# Reading the interface between a minibinder and HpxZ

The binder covered a patch of the oxalurate catabolism protein HpxZ, from Gammaproteobacteria, formed mainly by two loops and the end of a helix. A 92-residue helical minibinder met this surface with its first two helices.

Target sequence: MQVNQADAWASLNQAFERYEAALVSNDLAVLDELFWQSPHTVRYGPTEHLYGTQQIQVFRQQRPSTGLQRRICERSLTSFGTDAAVAHMVFHRDGVQRAGRQTQTWMRLDGQWRIVSAHVSWGDL

Starting binder: MSKEEIMRKFVKLLAENFMKAKNEIQIENALKWAMEDLEDAGVIGENPELERRILELLLKLFKKGKPISKEELIEEIYKMVKEEYEKEERRR

In silico complex, binder last:
Amino acid sequence: MQVNQADAWASLNQAFERYEAALVSNDLAVLDELFWQSPHTVRYGPTEHLYGTQQIQVFRQQRPSTGLQRRICERSLTSFGTDAAVAHMVFHRDGVQRAGRQTQTWMRLDGQWRIVSAHVSWGDL
Amino acid sequence: MSKEEIMRKFVKLLAENFMKAKNEIQIENALKWAMEDLEDAGVIGENPELERRILELLLKLFKKGKPISKEELIEEIYKMVKEEYEKEERRR
């Protein structure tokens, strides 16, 4: 299993960037597409524990639709073979002193990268 | 950013999310996020009474079909937040 094979990493990076653009514009259709549509998908946030696609969809519908912009300050994308990857990032929102951190586990399923697990937390000041 | 600039930023975002909100749950969540952001930025401490007062204003406006411009709403909420910020500054 090769780490960061060029083609796998490039396609992962495209999926990662597409997710980020969809997040900041609150494009719910793209966000749902990029998340694994399964009862086994998990998203933990700072105050929520979301199990399965339906809970994640309700969460996105109920959170604010604007103010989601963030600046990624540190990023690590690592692919394992052709079908598995982990993304890590540190991000900031203007006016918020605490950095945010997110981990995303990506799997290529039926030829498409999907987030199968995500975790968001706040860092220290 | 100055504390006043931070207040204006998060009050503006709250007003924008209010104008786009389709139901009361979205309004409650937009306010919750704004209060958390102001608290994390050190502008105000935990202040459930301020949050309650703003929520009452927003729900009243929502039930009336939002008969207010975004700019007027920003100023109304900004006044409430700034008054509490100044009260907290005087107690330090």

All structures and binding outcomes here were computed, not measured. Each trial altered the incumbent, the best design so far, and was compared with it.

## 1. Positions 9, 37 and 41

The binder changed lysine 9 to arginine, aspartate 37 to alanine and alanine 41 to leucine. Lys9 had rested against target Asp94, Asp37 had formed a salt bridge with Arg93, and Ala41 had grazed Gly95 and Gln97. The set was predicted to be highly detrimental to binding. No reliable pose emerged, and no single replacement could be blamed.

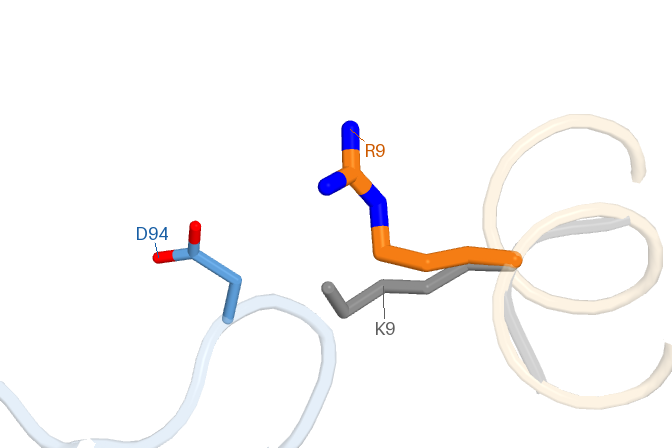
Lysine 9 to arginine near target Asp94, overlaid on the earlier pose, with the old side chain gray, the new one orange and target residues blue. Throughout, dashed lines are the polar contacts of just the one model drawn; the text counts only contacts that most of the models share.

## 2. Position 9

Lysine 9, beside target Asp94, went to leucine alone. The modelled complex became more stable, and Leu9 was kept. It still lay against Asp94, suggesting that nonpolar packing served better here than a flexible, charged side chain.

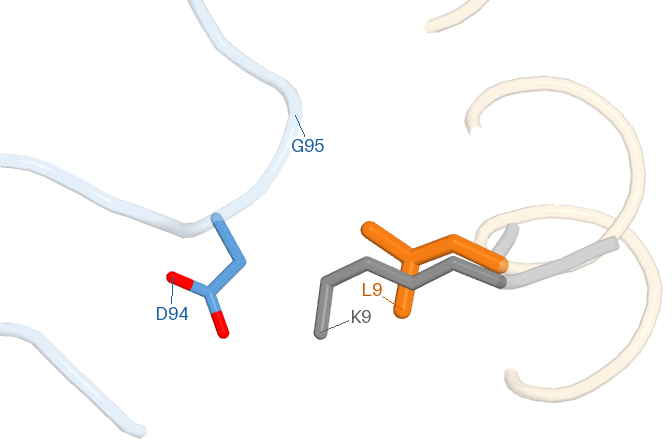
Lysine 9 to leucine, with target Asp94 and Gly95.

## 3. Positions 10, 29 and 33

This trial changed phenylalanine 10 to tyrosine, asparagine 29 to histidine and tryptophan 33 to leucine. Phe10 had covered target Gly95 and Val96, Asn29 had hydrogen-bonded to the Gln62 backbone, and Trp33 had lain across Arg63, Pro64 and Leu68. Predicted binding was far worse, with no dependable placement. Losing the broad tryptophan ring was one possible, untested cause.

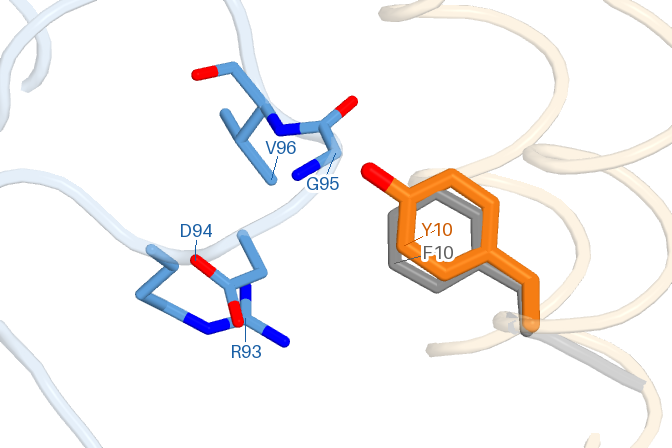
Phenylalanine 10 to tyrosine, overlaid on the earlier pose, with target Arg93 through Val96.

## 4. Position 16

Glutamate 16, which only brushed target Thr66, went to arginine. The replacement was predicted to lower affinity sharply, and the pose became uncertain. So faint a contact did not explain this, though reversing a charge near an arginine-bearing surface may have mattered.

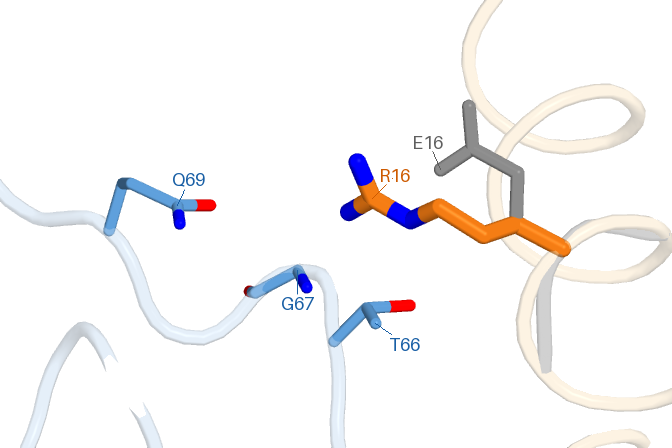
Glutamate 16 to arginine, overlaid on the earlier pose, with target Thr66, Gly67 and Gln69.

## 5. Position 56

Glutamate 56, on the third helix and without lasting target contact, went to arginine. This was predicted to be neutral for binding, and the incumbent stayed. Arginine also remained clear of the target, which probably made this charge reversal tolerable.

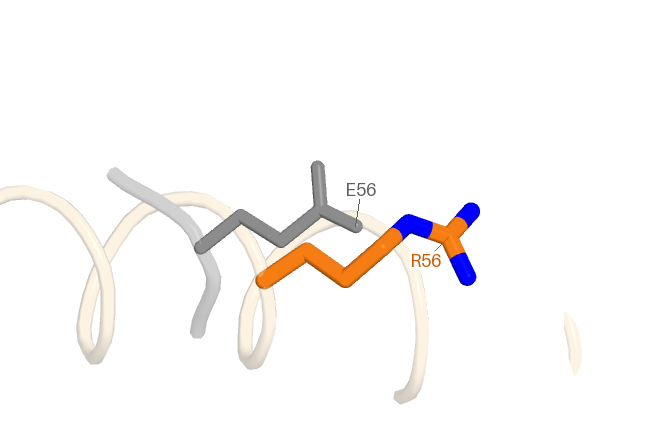
Glutamate 56 to arginine, with no target residue near enough to draw.

## 6. Position 37

Aspartate 37, the salt-bridge partner of target Arg93, went to asparagine. The computed complex was far more stable, and Asn37 was carried forward. It only skimmed Val96, but binder Asp40 gained contact with Gln97 and Leu125, and Ala41 with Gln97, while Trp33 left Arg63. Removing the charge may have let the second helix settle more favorably.

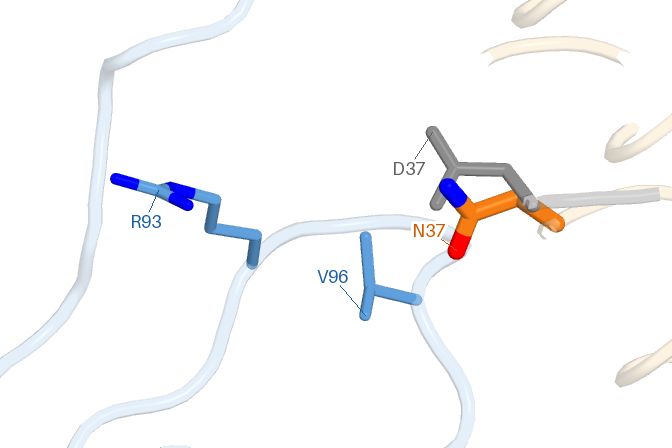
Aspartate 37 to asparagine, with target Arg93 and Val96.

## 7. Position 20

Lysine 20, lying against target Thr66, went to tyrosine. The binder was then expected to bind much worse. Tyrosine scarcely reached Ser65, binder Leu9 lost Asp94, and Trp33 picked up Val96 and Trp122. The bulky ring may have displaced the binder.

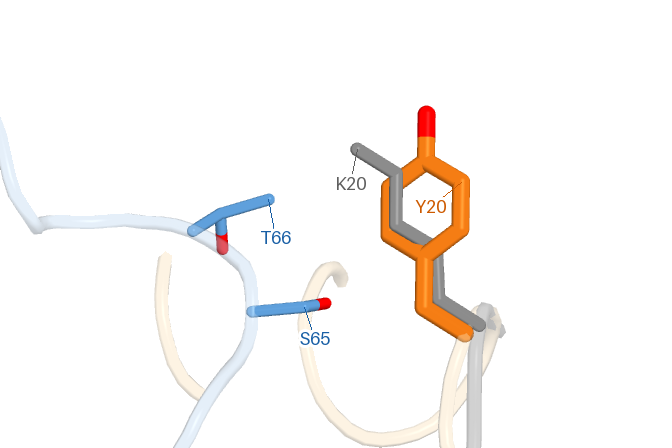
Lysine 20 to tyrosine, with target Ser65 and Thr66.

## 8. Position 25

Isoleucine 25, in contact with target Gln62, went to histidine. Predicted affinity fell, and the incumbent stood. Histidine made only a glancing contact with Gln62, so packing had perhaps loosened in this setting.

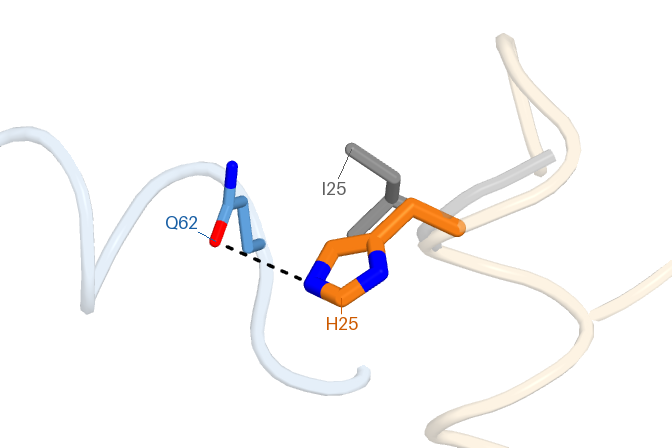
Isoleucine 25 to histidine, with target Gln62.

## 9. Positions 10, 17 and 25

The replacements were phenylalanine 10 to asparagine, asparagine 17 to glutamine and isoleucine 25 to histidine. Phe10 had touched target Gly95 and Val96, and Ile25 had touched Gln62. Asn17 had contacted Pro64 and Thr66, hydrogen-bonding to Thr66 and to the Ser65 and Thr66 backbone.

The combination was predicted to benefit binding, and all three were kept. Asn10 hydrogen-bonded to the Gly95 backbone, Gln17 retained Pro64 and the Thr66 backbone bond, and His25 now sat against Gln62. Binder Leu9, Gln26 and Ala30 gained Gly95, Arg63 and Pro64 respectively, while Asp40 lost Gln97 and Leu125. No replacement could be credited alone, but the effect of histidine may have depended on its companions.

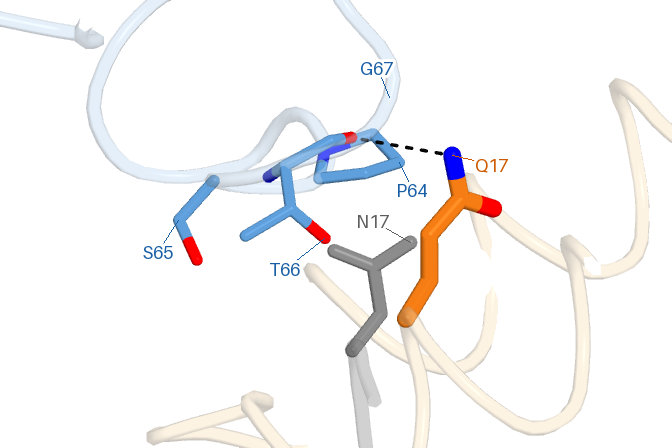
Asparagine 17 to glutamine, with target Pro64 through Gly67.

## 10. Position 37

Asparagine 37, now nestled against target Gly95 and Val96, went to glutamine. The modelled complex was much less stable and had no trustworthy pose. The same amide on a longer side chain probably did not fit.

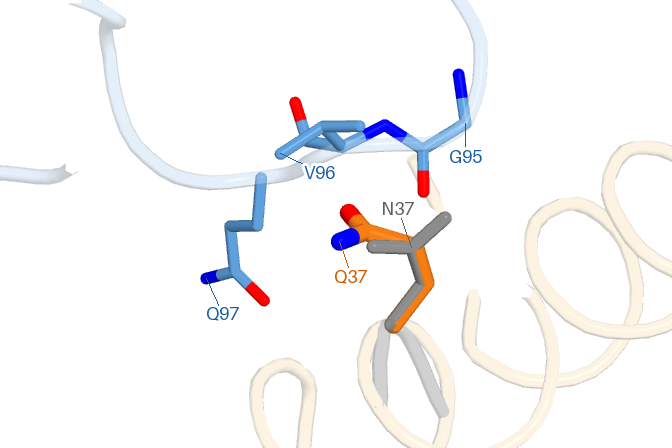
Asparagine 37 to glutamine, overlaid on the earlier pose, with target Gly95, Val96 and Gln97.

## 11. Position 20

Lysine 20, still against target Thr66, went to aspartate. The binder was predicted to bind better, and Asp20 joined the incumbent. It kept the contact and added a hydrogen bond to Thr66. A short hydrogen-bond acceptor apparently suited this threonine better than lysine or tyrosine had.

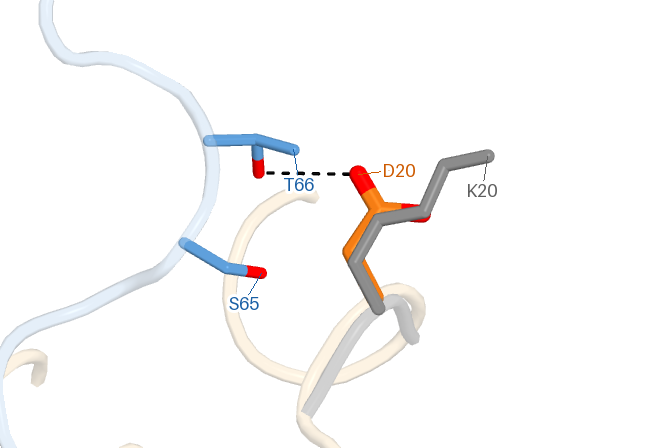
Lysine 20 to aspartate, with target Ser65 and Thr66.

## 12. Positions 9, 17 and 41

This trial changed leucine 9 to phenylalanine, glutamine 17 to asparagine and alanine 41 to glycine. Leu9 had touched target Asp94 and Gly95, Gln17 had engaged Pro64 and the Thr66 backbone, and Ala41 had grazed Gln97.

Predicted affinity dropped steeply. The new residues kept those contacts, and binder Met1 and Leu13 gained some. However, Asn10 lost its packing on Gly95, Asp20 lost its packing on Thr66, and Gln26 lost its backbone bond to Gln62. These scattered losses suggested a shifted fit, without identifying the cause.

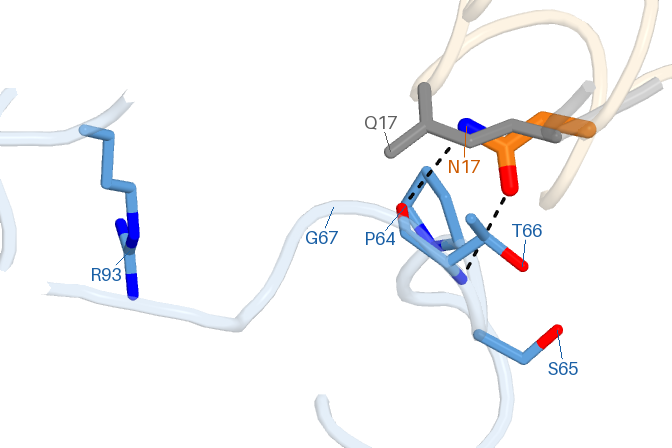
Glutamine 17 to asparagine, with target Pro64 through Gly67 and Arg93.

## 13. Position 37

Asparagine 37, against target Gly95 and Val96, went to leucine. This was predicted to be strongly detrimental. Leucine touched only Val96, and binder Asn10 lost its packing on Gly95. Taken with aspartate and glutamine, this suggested a site needing a short, neutral, polar side chain.

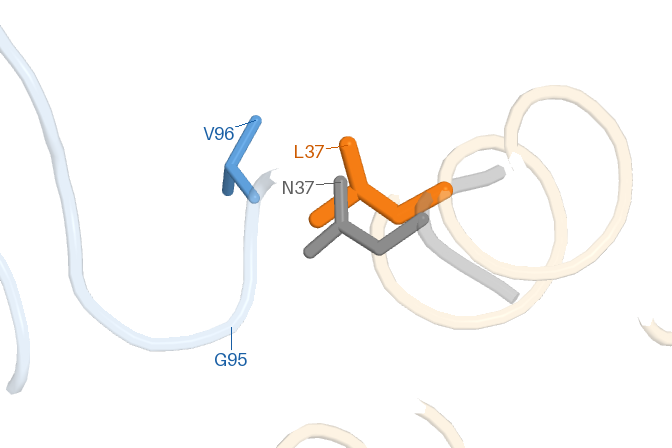
Asparagine 37 to leucine, with target Gly95 and Val96.

## 14. Positions 13, 20 and 26

The binder changed leucine 13 to phenylalanine, aspartate 20 to proline and glutamine 26 to histidine. Leu13 had brushed target Gly67 and Asp94, and Asp20 had hydrogen-bonded to Thr66. Gln26 had bonded to the Gln61 and Gln62 backbone and lain along Gln62, Arg63 and Pro64. The computed complex was far less stable, with no settled pose. Proline could have distorted the first helix, but its effect was not isolated.

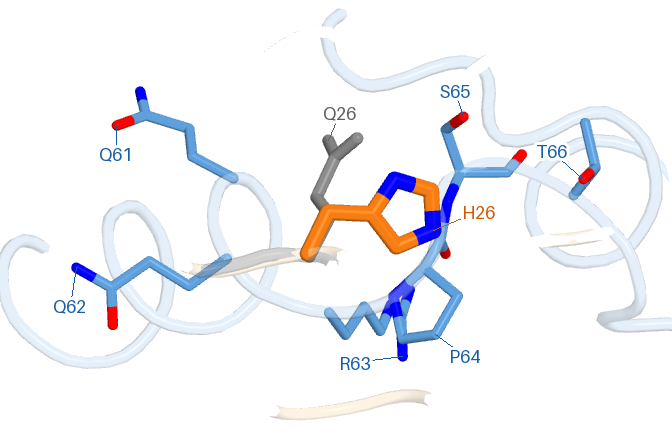
Glutamine 26 to histidine, overlaid on the earlier pose, with target Gln61 through Thr66.

## 15. Position 25

Histidine 25, resting on target Gln62, went to tyrosine. Expected binding was about the same, so histidine stayed. Tyrosine preserved the contact, suggesting that either ring could serve in this setting.

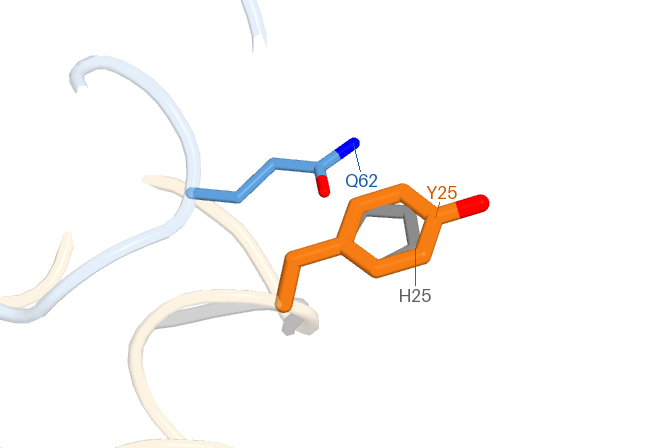
Histidine 25 to tyrosine, with target Gln62.

## 16. Position 26

Glutamine 26, spanning target Gln61 through Pro64, went to glutamate. The replacement was predicted to lower affinity and was dropped. Glutamate kept Pro64 and the backbone bond to Gln62, and gained a hydrogen bond to Ser65. It lost the Gln61 backbone bond and the packing on Gln62 and Arg63, probably because a carboxylate cannot donate a hydrogen bond as an amide does.

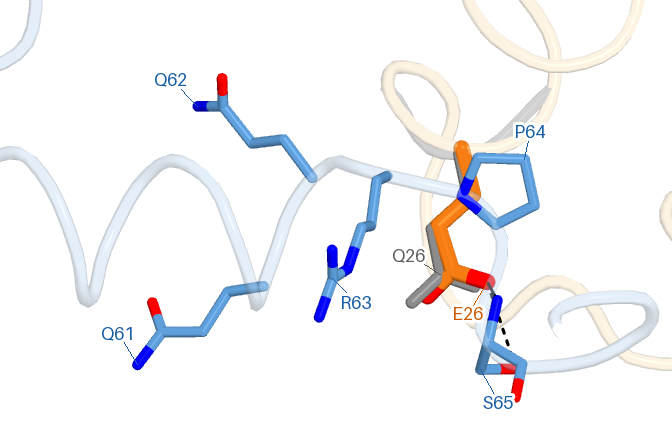
Glutamine 26 to glutamate, with target Gln61 through Ser65.

## What the predictions favored

The best design came from trial 11 and carried Leu9, Asn10, Gln17, Asp20, His25 and Asn37. Its predicted binding far exceeded that of the starting binder, and its interface was modelled with confidence.

Final binder: MSKEEIMRLNVKLLAEQFMDAKNEHQIENALKWAMENLEDAGVIGENPELERRILELLLKLFKKGKPISKEELIEEIYKMVKEEYEKEERRR

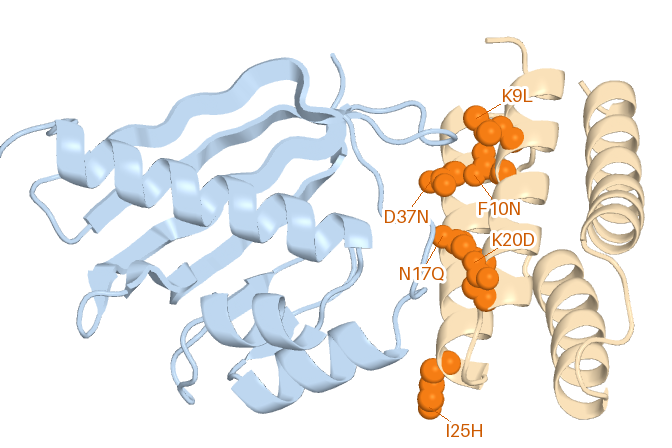
The final complex, with the target pale blue, the binder pale orange and side chains differing from the start as orange spheres.

Along target Gln61 through Leu68, the predictions favored polar binder residues that hydrogen-bonded to the target: Gln26 and Asp20, accompanied by Gln17 and Asn29. Binder Ala30 met Pro64, Trp33 covered Arg63, Pro64 and Leu68, and position 25 accepted either ring tested against Gln62.

Along target Asp94 through Arg98, they favored leucine at binder position 9 and, most clearly, the short neutral amide of Asn37. Binder Asn10 bonded to the Gly95 backbone, and Asp40 formed a salt bridge with Arg98. Support for Asn10 and Gln17 came only from a combined change.

The replacements to avoid, by these predictions, were arginine at 16, tyrosine at 20, glutamate at 26, and aspartate, glutamine or leucine at 37.